Biochemist: Which surface of the target, a bacterial GIY-YIG domain-containing protein, does this nanobody cover?

The target sequence is MTWYFYVVQTVKGALYAGITTNVRRRYHEHVTGSRKAAKFLRANPPSKLVFKCRIGSRSLALKVEYRFKRLPKRSKEAIIRTGVLHFDRKSGEIQQ

The starting nanobody is DVQLVESGGGLVQAGGSLGLSCAASGTISNVELVGWYRQAPGKQREMVATSRKGEPEKYADSAKGRFTISRDNAKNTVYLQMNSLKPEDTAVYYCNYLIERYSVLLEAYWGQGTQVTVSS

A model of the two together, with the target as the first chain:
Amino acid sequence: MTWYFYVVQTVKGALYAGITTNVRRRYHEHVTGSRKAAKFLRANPPSKLVFKCRIGSRSLALKVEYRFKRLPKRSKEAIIRTGVLHFDRKSGEIQQ
Amino acid sequence: DVQLVESGGGLVQAGGSLGLSCAASGTISNVELVGWYRQAPGKQREMVATSRKGEPEKYADSAKGRFTISRDNAKNTVYLQMNSLKPEDTAVYYCNYLIERYSVLLEAYWGQGTQVTVSS
């Protein structure tokens, strides 16, 4: 089962990063505010799905998510703007 | 972009009825889901009713039998008819359009909300 990394922008412009096996389903859950929706996105309505990227294993996707969340905002915005995420397939380290 | 304008909110006595409208304008194509949501003070946003092409309308348990979502695609407008209103229905009501722009990207548009107040 293939895991994806994705980023949602909220109405107020905040970024939310997550992983899932199905980005369309997960984004829909966030928008509708279902019990499965992230707590942050229930409080901060989603506006746009701004990035998605196929990763592979769940373990690697978790590492990539962790590393992305720790990036400076300008780096996050550059990845979103270019649509390109380069990462080490063992460590999940993001190559800028 | 898409702009949504809710209308029809107001003050109504318990047992009364109210009809909400949400007029959408702008680049409206490939609408995947429309819905009504509400948020009472101190509570999280909750789904009230949704409509998805090719599927039955869905309602929150608190709305079933009292509320009806409907659409006028020619006017790009979605409605929420609310009957047998209760004080517990007091909230700001928001409409939402979920629109597919490219095969892989989704955008959610929200109105600014319309206040519904149900007095006892």

Structural biologist: It covers a helical face bearing target R24, Y27, H28 and V31, a patch around target R42 and P45, and a strand from target S47 to K52. The binder's CDR3 pairs with that strand through the backbones of L106 and A108, while its E32 and E100 form salt bridges with target R24. Numbering is sequential along each chain, with no antibody scheme. These structures and binding effects are all model predictions, and experiments might show something different.

Biochemist: The start is our parent sequence. What do E100W and L106W do in the first step?

Structural biologist: E100 pairs with target R24, and L106 rests against target R24 and Y27. Predicted binding is essentially unchanged, so the parent sequence stays. W100 makes no lasting contact, while W106 adds packing against target L49. A loss and a gain may cancel.

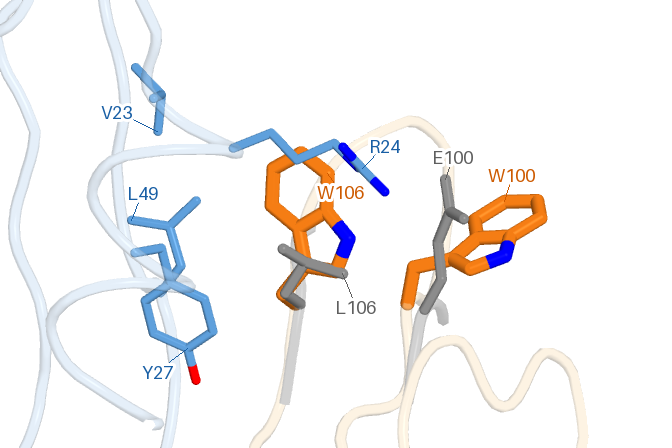
L106W and E100W near target R24, Y27 and L49, with old side chains gray, new ones orange and target residues blue. The close-ups each come from a single predicted structure, whose polar contacts are dashed; the discussion ignores those that don't recur across predictions.

Biochemist: What about E32D, I99L and E107V?

Structural biologist: E32 pairs with target R24, I99 has no stable partner, and E107 lies against target K48. The variant performs about equally in silico and is set aside. D32 keeps the salt bridge and adds a hydrogen bond to target H28, L99 stays unengaged, and V107 still meets target K48. The main interactions survive, which probably explains the tie.

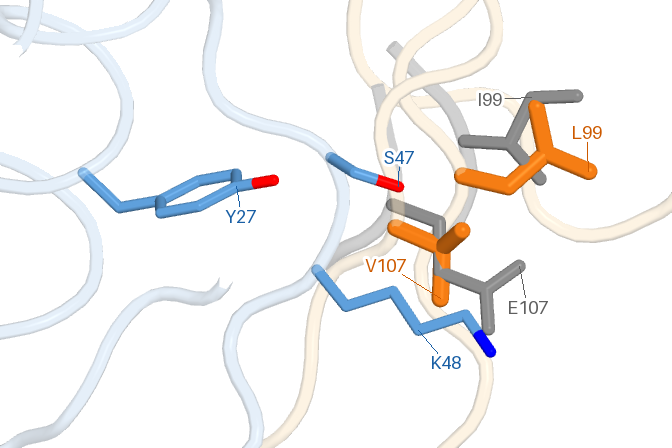
E107V and I99L, shown with target Y27, S47 and K48.

Biochemist: And E32W, L33F and E107A together?

Structural biologist: The old residues touch target R24, H28 and K48, respectively. Predicted binding is reduced. No reliable pose emerges, so the new contacts are unknown. Losing the acid or crowding the helix could be responsible.

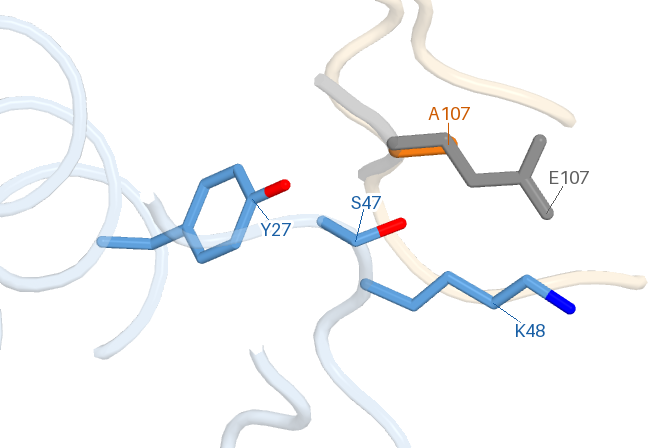
E107A with target Y27, S47 and K48.

Biochemist: How do L106F and A108Q fare?

Structural biologist: Both old residues hydrogen-bond to the target strand, with L106 against target R24 and Y27 and A108 against target V31. The pair is predicted to weaken binding greatly. The binder cannot be placed with confidence; larger side chains may obstruct strand pairing, but neither substitution can be singled out.

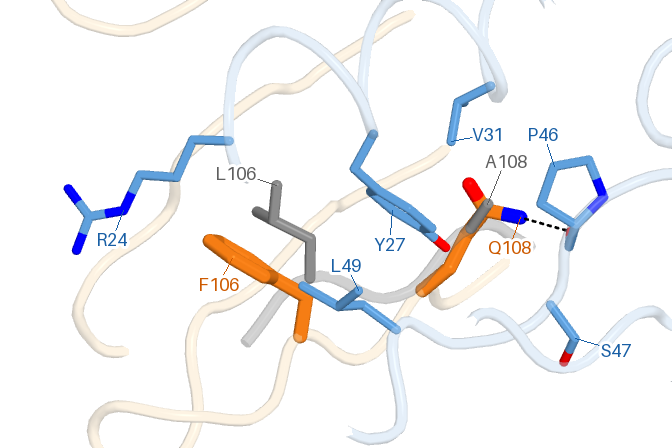
L106F and A108Q with target R24, Y27, V31, S47 and L49.

Biochemist: What happens with R52Y and E107V?

Structural biologist: Binder R52 hydrogen-bonds to target H28 but sits near the equally positive target R24, and E107 touches target K48. Predicted binding is improved, and this becomes the parent sequence. Y52 leans on target H28, and V107 retains the old contact. Binder E32 gains a hydrogen bond to target H28, and binder R45 picks up target L41 and P45. Relief of charge repulsion is a plausible cause, though the substitutions are not separated here.

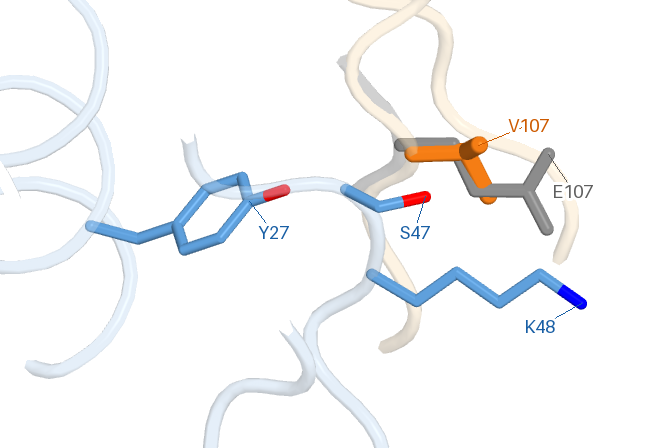
E107V beside target Y27, S47 and K48.

Biochemist: From that parent sequence, what does E32V do alone?

Structural biologist: E32, in CDR1, has its salt bridge to target R24 and hydrogen bond to target H28. The substitution is predicted to destabilize the complex. Valine only grazes target R24 and can form neither bond, suggesting that the carboxylate matters.

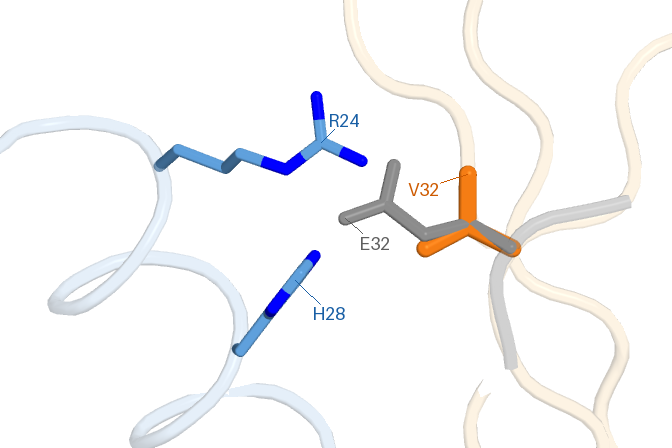
E32V beside target R24 and H28.

Biochemist: And Y52T?

Structural biologist: Y52, in CDR2, lies against target H28. Predicted binding is about the same, and tyrosine stays. Threonine has no persistent target contact, so the ring seems dispensable. The earlier gain may owe more to removing arginine than to adding tyrosine.

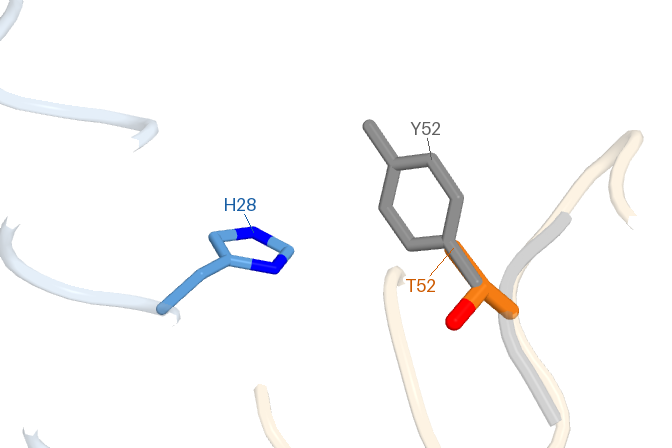
Y52T beside target H28.

Biochemist: This step combines L98H and V104D. What follows?

Structural biologist: L98 sits against target Y27 and H28, and V104 against target K52. The variant underperforms badly in silico. H98 hydrogen-bonds to target Y27, and D104 forms salt bridges with target R24 and K52. However, the pose shifts, and framework Y37 and R45 lose contacts with target T32, H30 and L41. The new polar bonds apparently fail to pay for the altered fit.

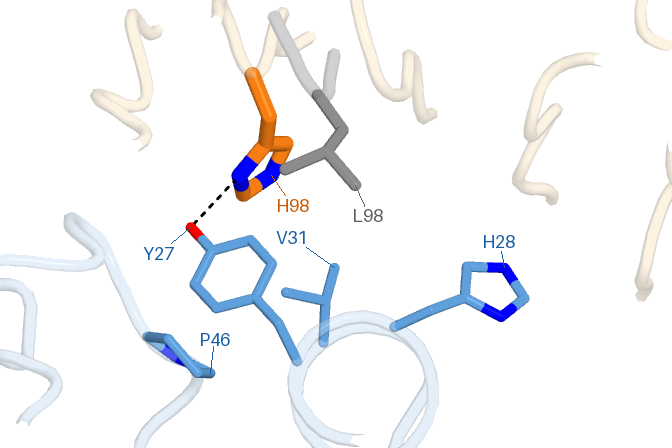
L98H among target Y27, H28, V31 and P46.

Biochemist: What about V104D with L105I and L106Y?

Structural biologist: V104 meets target K52, L105 meets target L49, and L106 lies over target R24 and Y27. Predicted binding is sharply reduced, with no trustworthy pose to explain why. Both variants carrying D104 fare poorly, but each has other substitutions too.

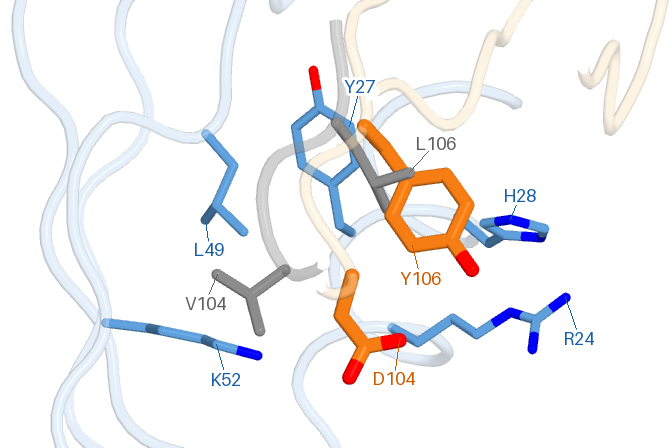
L106Y and V104D with target R24, Y27, L49 and K52.

Biochemist: What does L98V do?

Structural biologist: L98, near the base of CDR3, contacts target Y27 and H28. Valine is predicted to strengthen binding greatly and enters the parent sequence. V98 nestles against target Y27 and V31, and framework W110 gains packing with target V31 relative to the previous parent sequence. A compact hydrophobic side chain probably lets the helix seat more snugly.

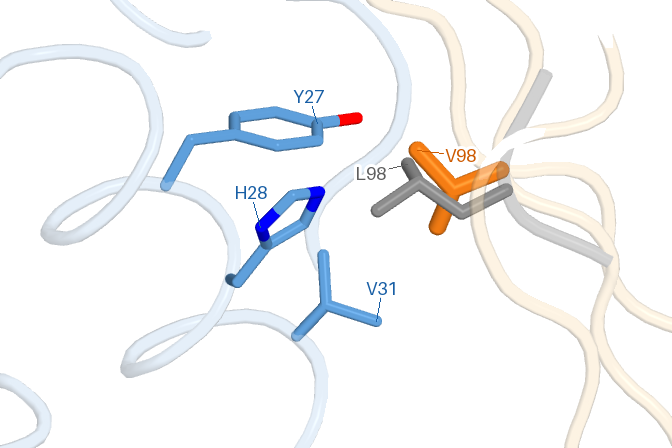
L98V beside target Y27, H28 and V31.

Biochemist: How about L33M and Y102T?

Structural biologist: L33 now only brushes target H28 and T32, and Y102 has no regular partner. Predicted binding is effectively unchanged, so neither is adopted. M33 reaches target H28, V31 and T32, while T102 remains unengaged. The extra packing brings no evident benefit.

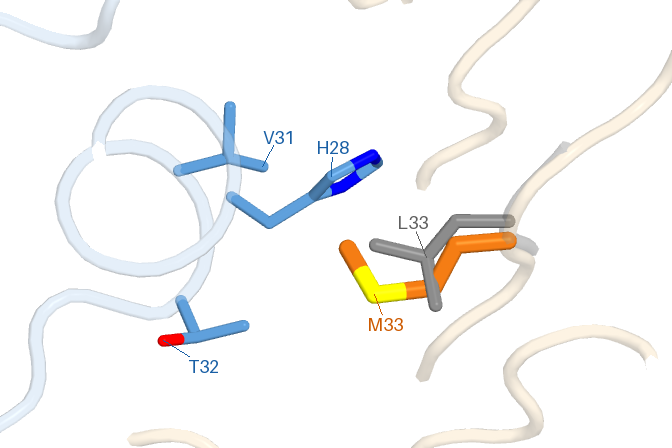
L33M beside target H28, V31 and T32.

Biochemist: And Y52R, V98T and V104H?

Structural biologist: Binder Y52 touches target H28, V98 touches target Y27 and V31, and V104 touches target K52. The combination is predicted to destabilize the complex severely. R52 and T98 both contact target H28, while H104 only skims the surface. Restoring a positive charge and putting a hydroxyl in a hydrophobic site could both cost, but their shares are unknown.

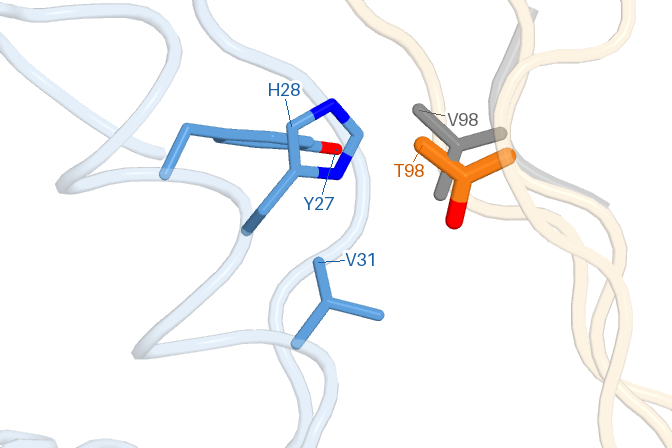
V98T beside target Y27, H28 and V31.

Biochemist: What comes of Y52L, V98Y and A108H?

Structural biologist: Y52 and V98 face the target helix, while the A108 backbone bonds to target Y27 and S47. This variant greatly underperforms in silico and has no dependable pose. Crowding by rings at binder positions 98 and 108 is a reasonable guess.

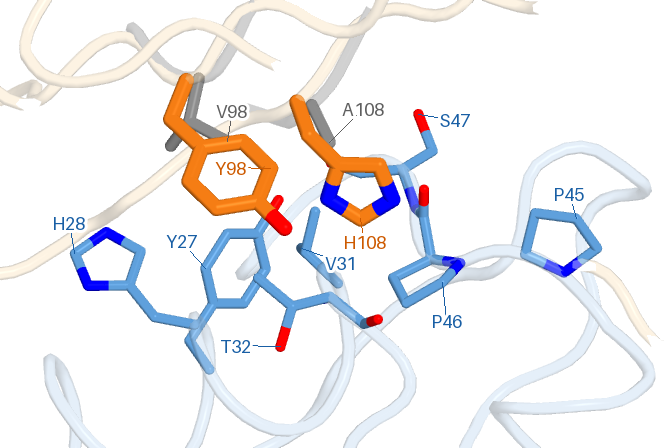
A108H and V98Y laid onto the parent sequence's pose, with target Y27, H28, V31 and S47.

Biochemist: Suppose L33M and Y102T come with V104G?

Structural biologist: L33 lightly touches target H28 and T32, Y102 is unengaged, and V104 rests on target K52. Predicted binding is improved, and all three join the parent sequence. M33 packs against target H28 and T32, T102 stays free, and G104 makes only glancing contacts. Since the other two substitutions were neutral as a pair, V104G makes the difference in this background. The contacts do not explain it, though glycine may ease the loop's turn.

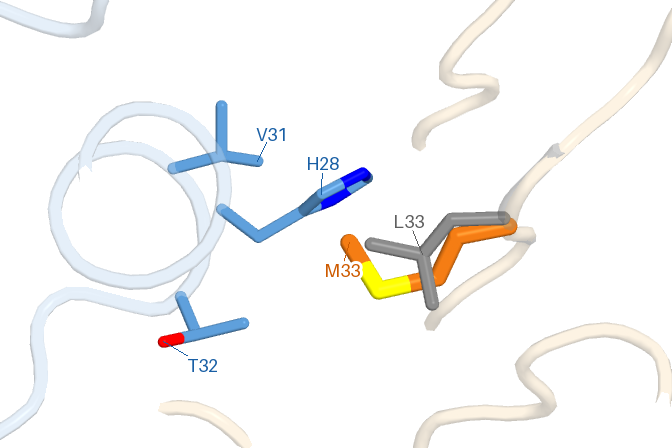
L33M with target H28, V31 and T32.

Biochemist: What is the effect of A108G?

Structural biologist: A108 bonds through its backbone to target Y27 and S47 and also packs against the latter. Glycine is predicted to weaken binding. The hydrogen bonds persist and some contacts appear elsewhere, but that packing is gone. The methyl group probably fills a small space and steadies the paired strand.

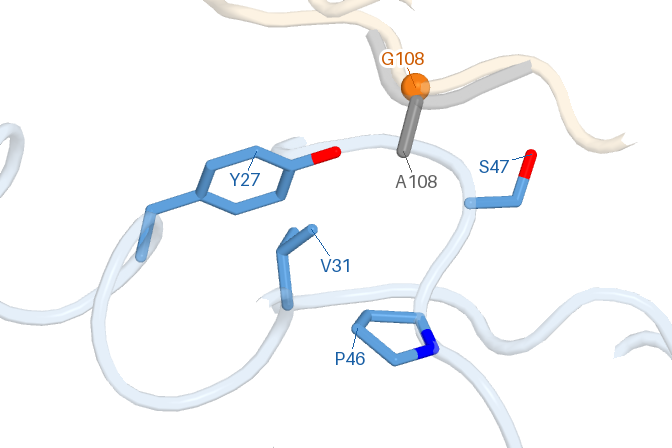
A108G near target Y27, V31, P46 and S47.

Biochemist: And L106E?

Structural biologist: L106 covers target R24 and Y27 and pairs with the backbone of target L49. Predicted binding is greatly reduced. E106 keeps the pairing and gains a salt bridge to target R24 and a hydrogen bond to target H28. Yet binder E32 loses its own bond to that histidine, and V98 loses packing with target H28 and V31. The new acid seems to compete with an existing network, and may be costly to strip of water.

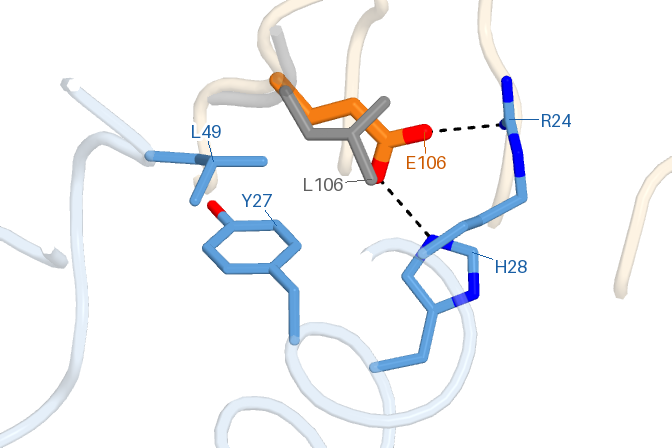
L106E among target R24, Y27, H28 and L49.

Biochemist: How do S103R, L105N and L106P compare?

Structural biologist: S103 grazes target K52, L105 lies against target L49 and K52, and L106 covers target R24 and Y27. The variant underperforms in silico. R103 remains marginal, N105 trades its packing for a hydrogen bond to target K52, and P106 contacts target Y27 and L49 but no longer R24. Losing the leucines' nonpolar coverage may be the cost.

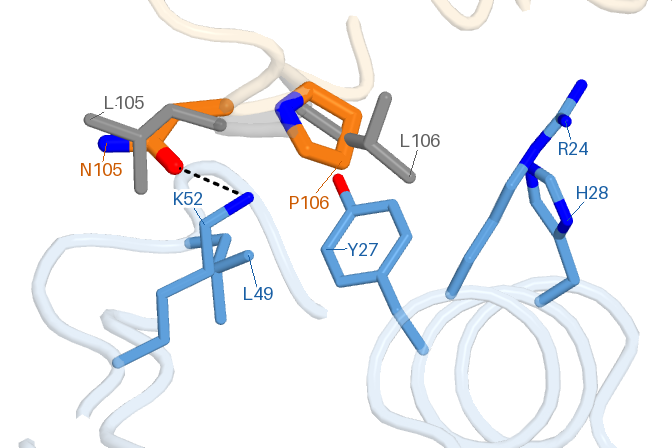
L106P and L105N with target R24, Y27, L49 and K52.

Biochemist: What does Y52L do by itself?

Structural biologist: Y52 still leans on target H28. Predicted binding is roughly unchanged, so tyrosine remains. Leucine hardly reaches that histidine, again suggesting that this contact contributes little.

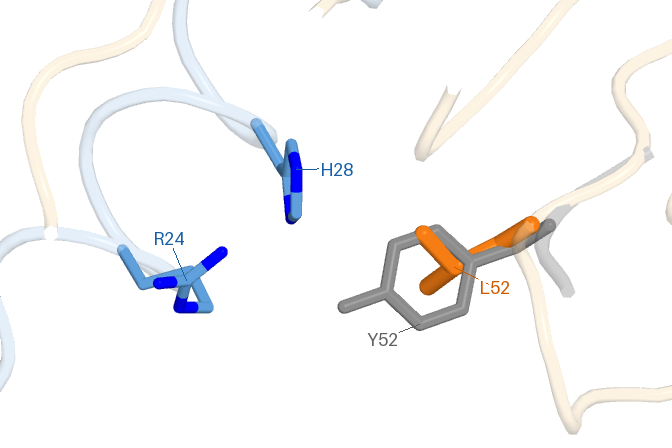
Y52L near target R24 and H28.

Biochemist: And T50Y?

Structural biologist: Binder T50, in CDR2, just brushes target T32. The variant about matches the parent sequence in silico and is not kept. Y50 makes fuller contact with that threonine, so there appears to be room for a ring but little reward.

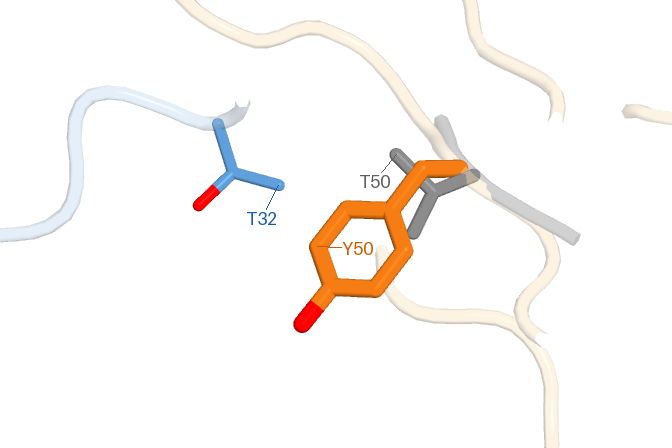
T50Y beside target T32.

Biochemist: Which design is best overall?

Structural biologist: The one carrying L33M, R52Y, L98V, Y102T, V104G and E107V. It far outperforms the start in silico, and its interface is predicted with confidence.

Its sequence is DVQLVESGGGLVQAGGSLGLSCAASGTISNVEMVGWYRQAPGKQREMVATSYKGEPEKYADSAKGRFTISRDNAKNTVYLQMNSLKPEDTAVYYCNYVIERTSGLLVAYWGQGTQVTVSS

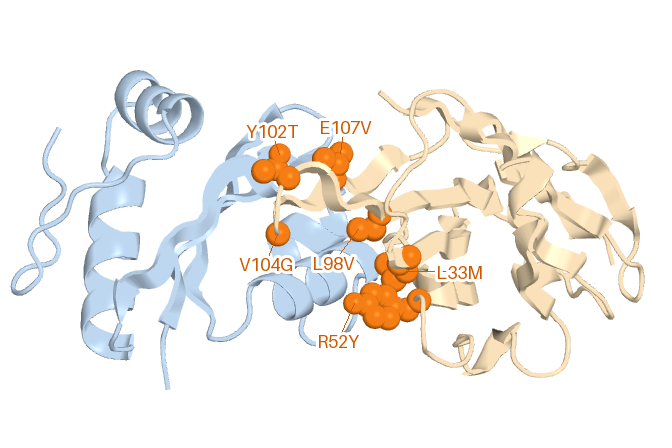
The whole final complex, with the target pale blue, the binder pale orange and side chains that differ from the start as orange spheres.

Biochemist: So what does this target want from a binder?

Structural biologist: The predictions favor a CDR3 paired with target S47 and L49, with alanine at binder position 108, leucines at 105 and 106, and a compact valine at 98 against target Y27, H28 and V31. They favor an acid at binder position 32, facing target R24 and H28, and glycine at 104, at least alongside M33 and T102. Binder position 52 accepts several uncharged side chains. Framework Y37, Q44, R45 and W110 complete the modelled interface, though no step varies them.

The clearest things to avoid are an acid at binder position 106, glycine at 108 and loss of the acid at 32. Combined substitutions also argue, less directly, against polar or bulky residues at 98, large ones at 108, aspartate at 104 and a positive charge near target R24. In these predictions, a new salt bridge does not make up for disturbing the fit against the target helix.